Scientist: The target is a Streptomyces serine/threonine protein kinase, possibly just one domain: MGQPPHPYAQPQAAPGAPGAPDQGPEFLAVDRHNSVVIDINGVAFEDHGIAIDFTWPEIRSVHYKASGNGKSLMVAVIHLDGSFYECTVEAKPRERLHHWFAHLAQVLGYYRPMG

The starting nanobody, numbered sequentially like the target, is: EVQLVESGGGLVQPGGSLRLSCAASGFSFNDYPVIHWVRRAPGKGEELVARIRPRYGITYYADSVKGRFTISADISKNTAYLQMNSLRVEDTAVYYCARSRDPRGGYSTISYPDHWGQGTLVTVSS

Predicted starting complex, target first:
Amino acid sequence: MGQPPHPYAQPQAAPGAPGAPDQGPEFLAVDRHNSVVIDINGVAFEDHGIAIDFTWPEIRSVHYKASGNGKSLMVAVIHLDGSFYECTVEAKPRERLHHWFAHLAQVLGYYRPMG
Amino acid sequence: EVQLVESGGGLVQPGGSLRLSCAASGFSFNDYPVIHWVRRAPGKGEELVARIRPRYGITYYADSVKGRFTISADISKNTAYLQMNSLRVEDTAVYYCARSRDPRGGYSTISYPDHWGQGTLVTVSS
Repeated sequence: MGQPPHPYAQPQAAPGAPGAPDQGPEFLAVDRHNSVVIDINGVAFEDHGIAIDFTWPEIRSVHYKASGNGKSLMVAVIHLDGSFYECTVEAKPRERLHHWFAHLAQVLGYYRPMG
Repeated sequence: EVQLVESGGGLVQPGGSLRLSCAASGFSFNDYPVIHWVRRAPGKGEELVARIRPRYGITYYADSVKGRFTISADISKNTAYLQMNSLRVEDTAVYYCARSRDPRGGYSTISYPDHWGQGTLVTVSS
């Protein structure tokens, strides 16, 4: 299942990330069936019980966007081998999506800084 | 040395409840483990029952137990639990607590557990 050129938002530089130096900042988005975790170890997706985990050295890039209906966070990982992986997590209430975007930008800025 | 010690098994009638505990030592739940409850019924292979990432509270349940069983973890006690409600005869099995190590092991859909407890027997019968 191929994907078009990266239409997702790239991580942006953010104010200093919170968290302990030996643990690093963490991002978590969870709904009934799916989850996205980003932490010092890398990125972990769970999609209806199927878990796929990526360490930072094997990740080429990470991208995110809102779903077409504006209710969900979509996160994509491009693996070093070119493979594309995607996980979608619904925000409830919908206002949470804005907080997820802000937090995700900070956490990705820490692990995948611009430049 | 990594150790996992299960407790709480026993004999219960259909419809009853049991709570299993899994006390862990030799590693911390804050070190990103995945804790599994796996069961083995007589004459059958291993069945994943539930798993949890204790650091984040993220859980998964097999369809056969969804709605009846609840996995949880207490990080301060380094202990995982399986609350089993509405038990059925087909839930009869030895229940094992198991750990998968840090997912930094690369591309994998589900990490195979690398440490297992001795198991605790749950028997559901009239």

Colleague: All structures and binding changes here are predictions, not measurements.

Scientist: In the first round, does the binder's S108W variant bind more tightly than the start?

Colleague: No, predicted binding is weaker. Ser108, in CDR3, only grazes target Ile52 and Asp53. Tryptophan may be too bulky there, but the variant has no reliable pose to confirm that.

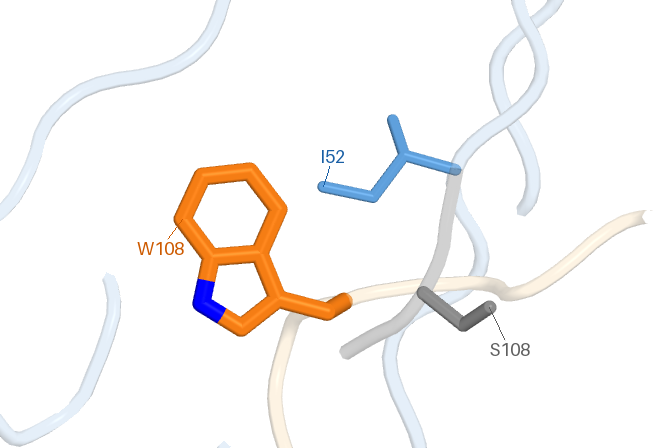
S108W is shown near target Ile52, with the old side chain gray, the new one orange and the target blue. Here and below, any dashes link polar atoms that lie close in one sampled model; the text goes by what most predictions agree on, which may be fewer bonds.

Scientist: Briefly, what does R53Y do to binding?

Colleague: It is predicted to impair it. Arg53, in CDR2, forms a salt bridge with target Asp53. The new pose is uncertain, but a neutral tyrosine cannot supply that charge pairing.

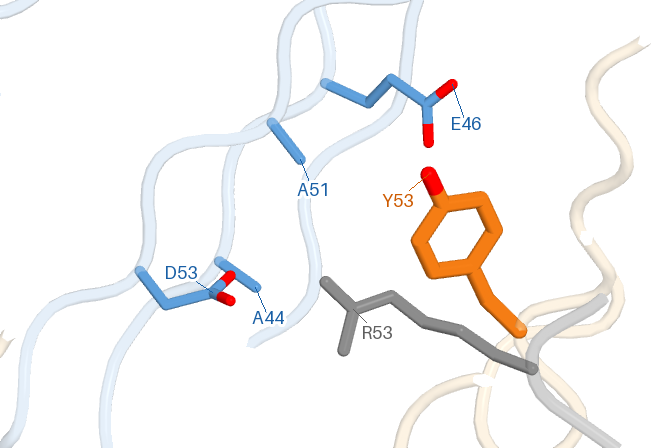
R53Y is overlaid on the earlier pose near target Glu46 and Asp53.

Scientist: Does Y56F sacrifice binding strength?

Colleague: Yes, computed strength drops. Tyr56, in CDR2, rests against target Glu26, Val37 and Asp39 and hydrogen-bonds to Asp39. Phenylalanine lacks only the hydroxyl, so that bond probably matters, though the variant cannot be placed with confidence.

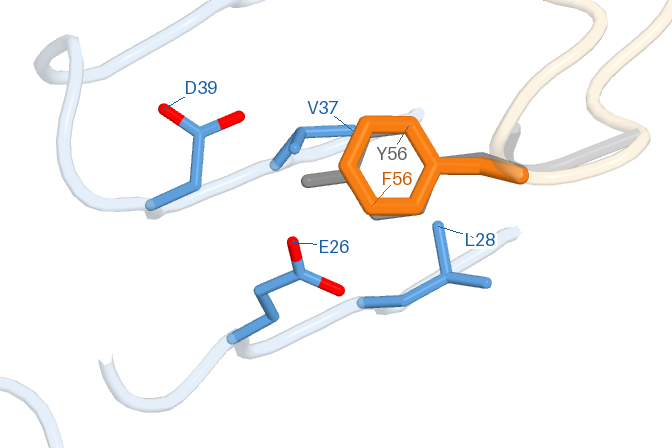
Y56F is shown with target Glu26, Val37 and Asp39.

Scientist: With Y56T, would the complex be more or less stable?

Colleague: Far less stable, by prediction, with no dependable pose. Threonine has a hydroxyl but is probably too short to reach target Asp39 or cover the surface the ring does.

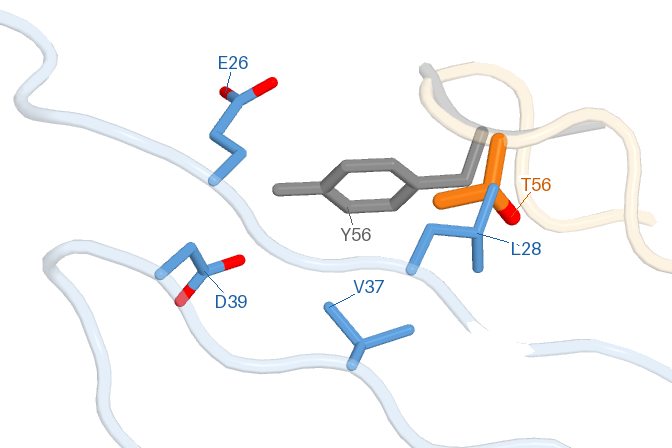
Y56T is overlaid on the earlier pose near target Glu26, Val37 and Asp39.

Scientist: What's the verdict on R53W, D102N, P103N and R104H together?

Colleague: Unfavorable: much weaker predicted binding. Beforehand, binder Arg53 and Pro103 both contact target Asp53, binder Arg104 hydrogen-bonds to target Asn41, and binder Asp102 has no steady partner. The new arrangement is unclear, and no single mutation can take the blame.

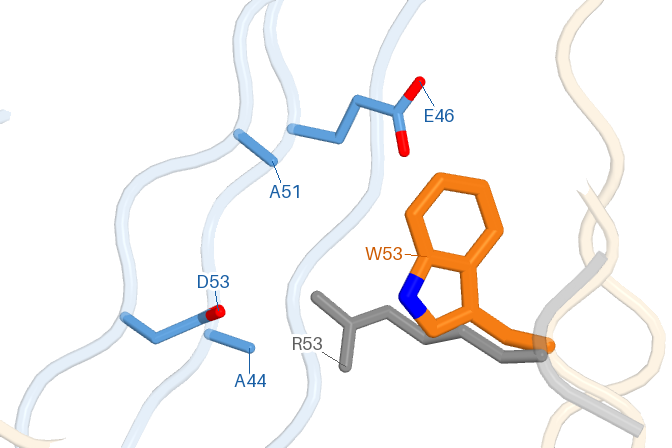
R53W is overlaid on the earlier pose near target Glu46 and Asp53.

Scientist: Does binding rise after R53Q?

Colleague: No, it is predicted to fall steeply, leaving no trustworthy pose. Glutamine is polar but uncharged, which suggests that hydrogen bonding alone cannot replace the salt bridge to target Asp53. The start remains the best design so far.

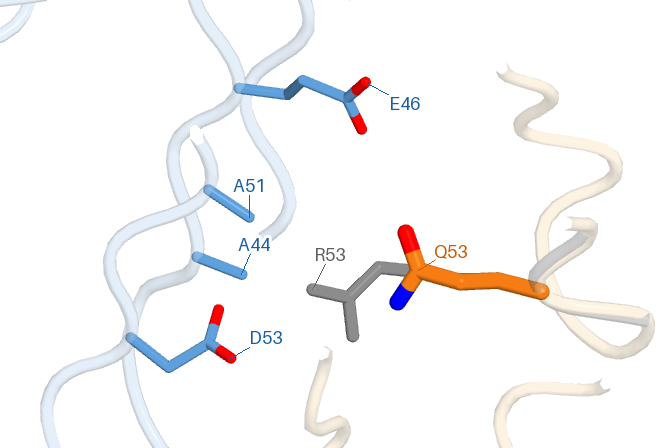
R53Q is overlaid on the earlier pose near target Glu46 and Asp53.

Scientist: Does the S111V variant bind more tightly?

Colleague: Yes, in the prediction, and it becomes the best design so far. Binder Ser111 has no lasting contact, whereas valine packs against target Ala51, Ile52 and Asp53 and makes a backbone-to-backbone hydrogen bond with Ala51. Valine favors extended backbones, which may help CDR3 pair with this target strand. Binder Ser108 also gains contacts with target Phe54 and Thr55, and binder Tyr60 with target Glu46.

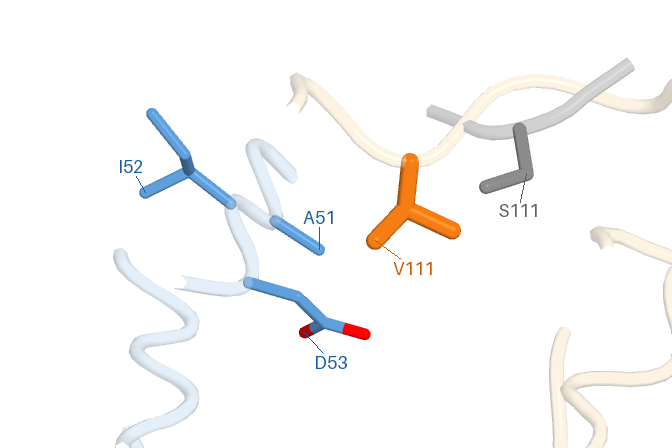
S111V is shown with target Ala51, Ile52 and Asp53.

Scientist: On that new background, how does S108Y affect binding?

Colleague: It badly impairs predicted binding. Binder Ser108 now touches target Phe54 and hydrogen-bonds to the Thr55 backbone. Tyrosine keeps Phe54 and reaches target Glu58, His79 and Tyr85, but gives up the Thr55 bond. A small hydroxyl near the backbone seems worth more than wider packing.

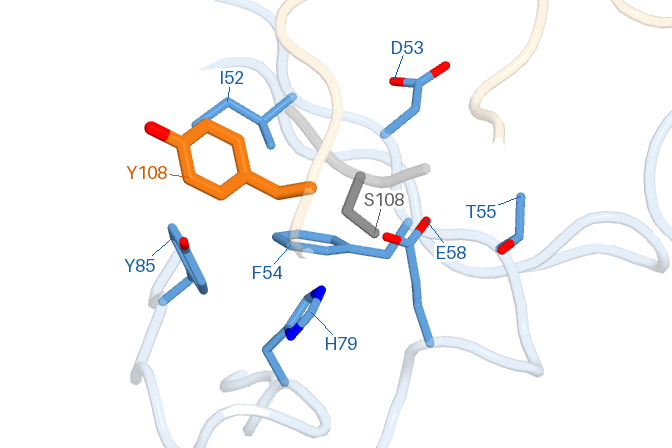
S108Y is shown with target Phe54, Thr55, Glu58, His79 and Tyr85.

Scientist: Does Y107N cost binding strength?

Colleague: Yes, it is expected to. The backbone of binder Tyr107 hydrogen-bonds to target Thr55, while asparagine merely brushes target Glu58 and His79. The pose shifts and binder Ser108 loses its own bond to Thr55, so the loop may be less well anchored.

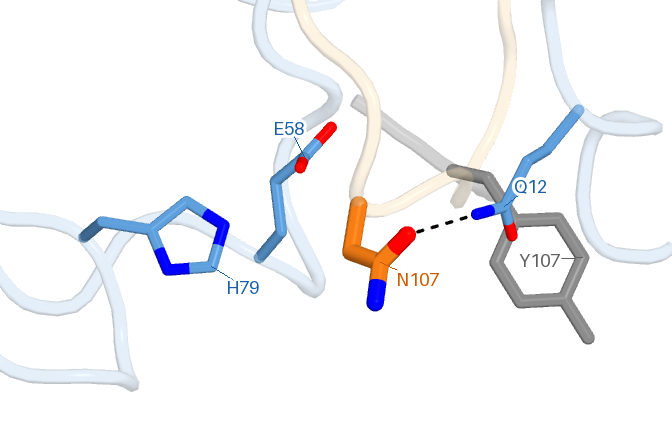
Y107N is shown near target Glu58 and His79, with the old binder overlaid on the new pose.

Scientist: If I58L, G106S, Y107G and T109G all go in, is the complex more or less stable?

Colleague: More stable, as modelled, so all four carry forward. Binder Leu58 covers target Leu28 and Val30, as isoleucine does, and binder Gly109 keeps the backbone pairing with target Asp53. Binder positions 106 and 107 lose their bonds to target Thr55, and some CDR2 packing goes too. These contacts don't explain the gain, and no one mutation can be credited.

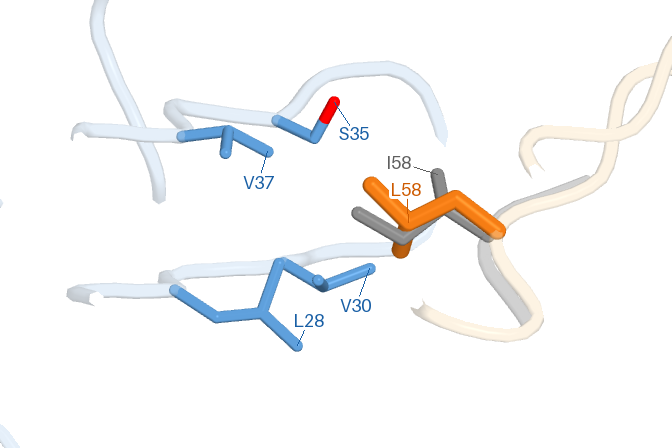
I58L is shown with target Leu28 and Val30.

Scientist: What's the verdict on Y56R, L58I, S108T and G109S?

Colleague: Unfavorable: computed binding is far weaker than for the best design so far, and the pose is unresolved. Removing binder Tyr56, which here hydrogen-bonds to target Glu26 and Asp39, is a plausible cause. But the round also alters the binder residues facing target Leu28, Val30 and Asp53.

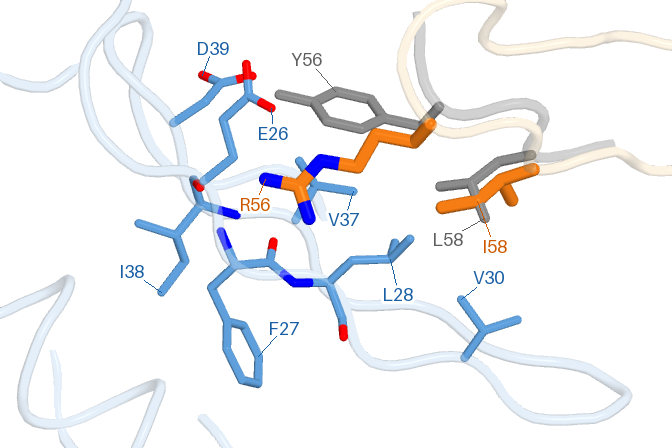
Y56R and L58I are overlaid on the earlier pose near target Glu26, Leu28, Val30 and Asp39.

Scientist: Does binding rise after R55S, Y56N, L58M and P103L?

Colleague: No, it falls sharply in the prediction, with no clear pose. The binder gives up both Arg55, which pairs with target Glu26, and the Tyr56 ring beside it. Either could hurt, but their effects can't be separated from those of the other mutations.

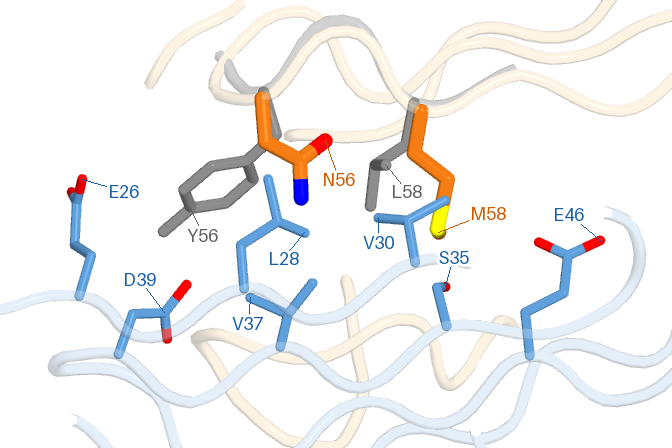
Y56N and L58M are overlaid on the earlier pose near target Glu26, Leu28, Val30 and Asp39.

Scientist: Does the R51K variant bind more tightly than the best design so far?

Colleague: No, predicted binding is far weaker. Like binder Arg51, lysine forms a salt bridge with target Glu46 and a hydrogen bond to the Gly49 backbone, so local contacts don't explain it. Among other changes, binder Tyr32 loses its packing against target Asp39 and Ile40, hinting at a subtly different fit.

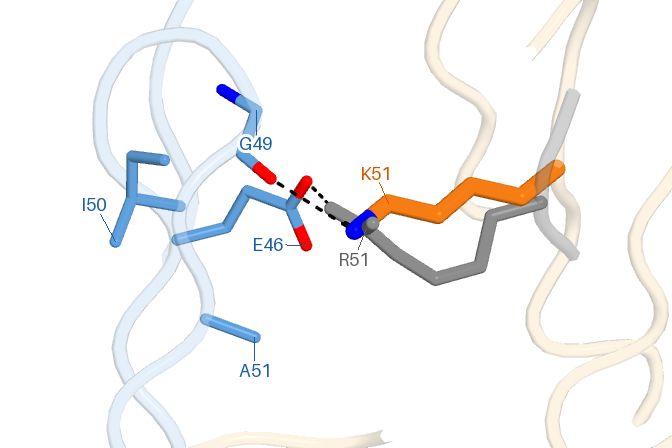
R51K is shown with target Glu46 and Gly49.

Scientist: Briefly, S106R and binding?

Colleague: It improves predicted binding, and the mutation is kept. Binder Ser106 hardly reaches target Glu58, whereas arginine forms a salt bridge with target Asp53, already a partner of binder Arg53. Extra positive charge likely suits this acidic spot. Binder Tyr56 also regains its packing against target Asp39.

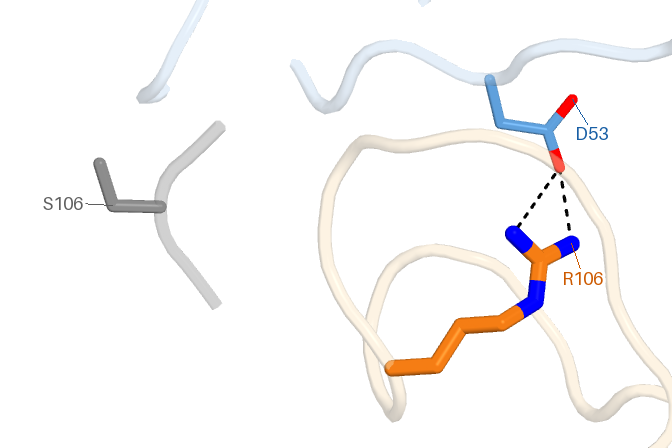
S106R is shown near target Asp53, with the old binder overlaid on the new pose.

Scientist: Does Y56V sacrifice strength?

Colleague: Yes, a great deal by prediction, and no convincing pose emerges. Valine is hydrophobic, but it cannot make tyrosine's hydrogen bond to target Asp39 and probably cannot span target Glu26 and Val37.

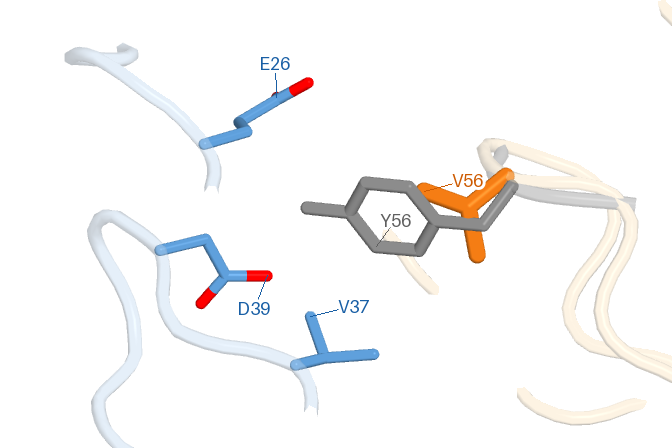
Y56V is overlaid on the earlier pose near target Glu26, Val37 and Asp39.

Scientist: Would V111Q make the complex more or less stable?

Colleague: Much less stable, as computed. Glutamine keeps the backbone bond to target Ala51 but packs against target Asp53 instead of Ile52. The pose moves, and binder Pro103 and Arg104 lose contacts with target Asn41. A compact nonpolar side chain may seat the whole loop better.

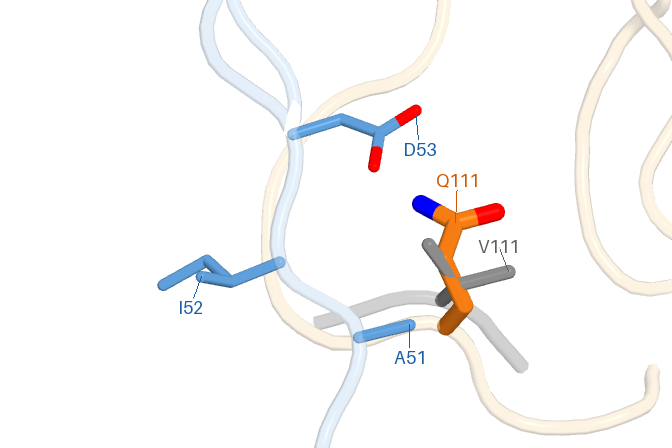
V111Q is shown with target Ala51, Ile52 and Asp53.

Scientist: What's the verdict on R104G?

Colleague: Indifferent: no real predicted change, so arginine stays. Binder Arg104 makes a salt bridge with target Asp22 and a hydrogen bond to Asn41, while glycine only skims target Asn41 and Thr55. Perhaps those bonds barely repay the cost of immobilizing a long side chain.

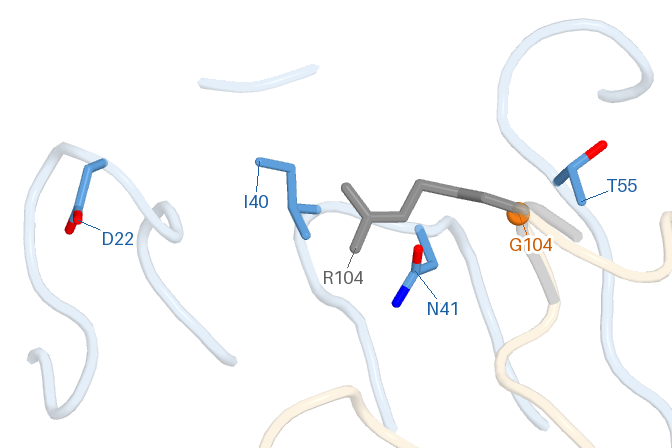
R104G is shown with target Asp22, Asn41 and Thr55.

Scientist: Does binding rise after P103Y?

Colleague: No, it is predicted to fall. Binder Pro103 lies against target Asn41 and Asp53, and tyrosine keeps only Asp53. Binder Tyr56 and Val111 also lose some packing. Proline's rigidity may help shape the loop.

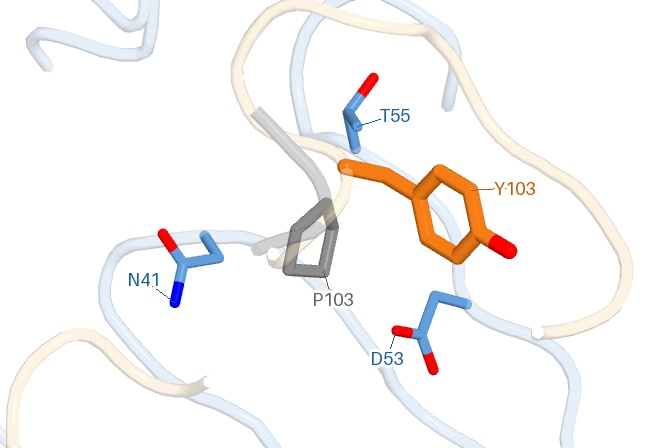
P103Y is shown with target Asn41, Asp53 and Thr55.

Scientist: Which design is best overall?

Colleague: The one carrying I58L, G106R, Y107G, T109G and S111V relative to the start. Its predicted binding is far stronger, with a confidently modelled interface. Its sequence is: EVQLVESGGGLVQPGGSLRLSCAASGFSFNDYPVIHWVRRAPGKGEELVARIRPRYGLTYYADSVKGRFTISADISKNTAYLQMNSLRVEDTAVYYCARSRDPRGRGSGIVYPDHWGQGTLVTVSS

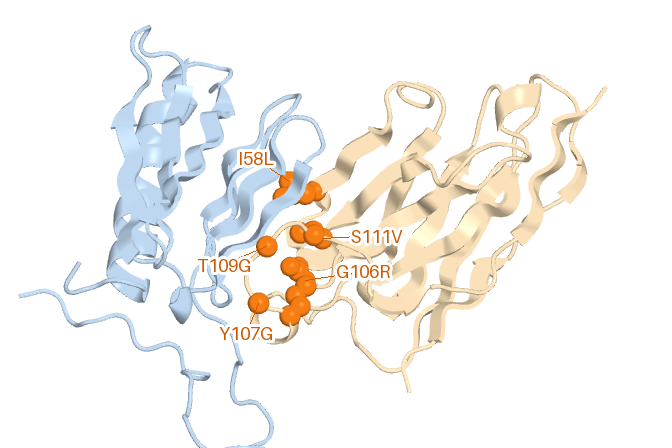
The final complex is shown with the target pale blue, the binder pale orange and side chains that differ from the start as orange spheres.

Scientist: So what does this target want from a binder?

Colleague: The predictions favor arginines facing its acidic residues: binder Arg51 at target Glu46, and binder Arg53 and Arg106 at target Asp53. They also favor binder Tyr56, with both ring and hydroxyl, against target Glu26, Val37 and Asp39, while leucine or isoleucine at binder position 58 covers target Leu28 and Val30. CDR3 does best lying along the target strand from Ala51 to Thr55, with a small polar Ser108, backbone pairing at 109 and a compact hydrophobic Val111. Binder Arg104 appears dispensable despite its contacts. In the binder, the predictions argue against replacing Tyr56, neutralizing position 53, lysine at 51, glutamine at 111, and bulky aromatics at 103 or 108.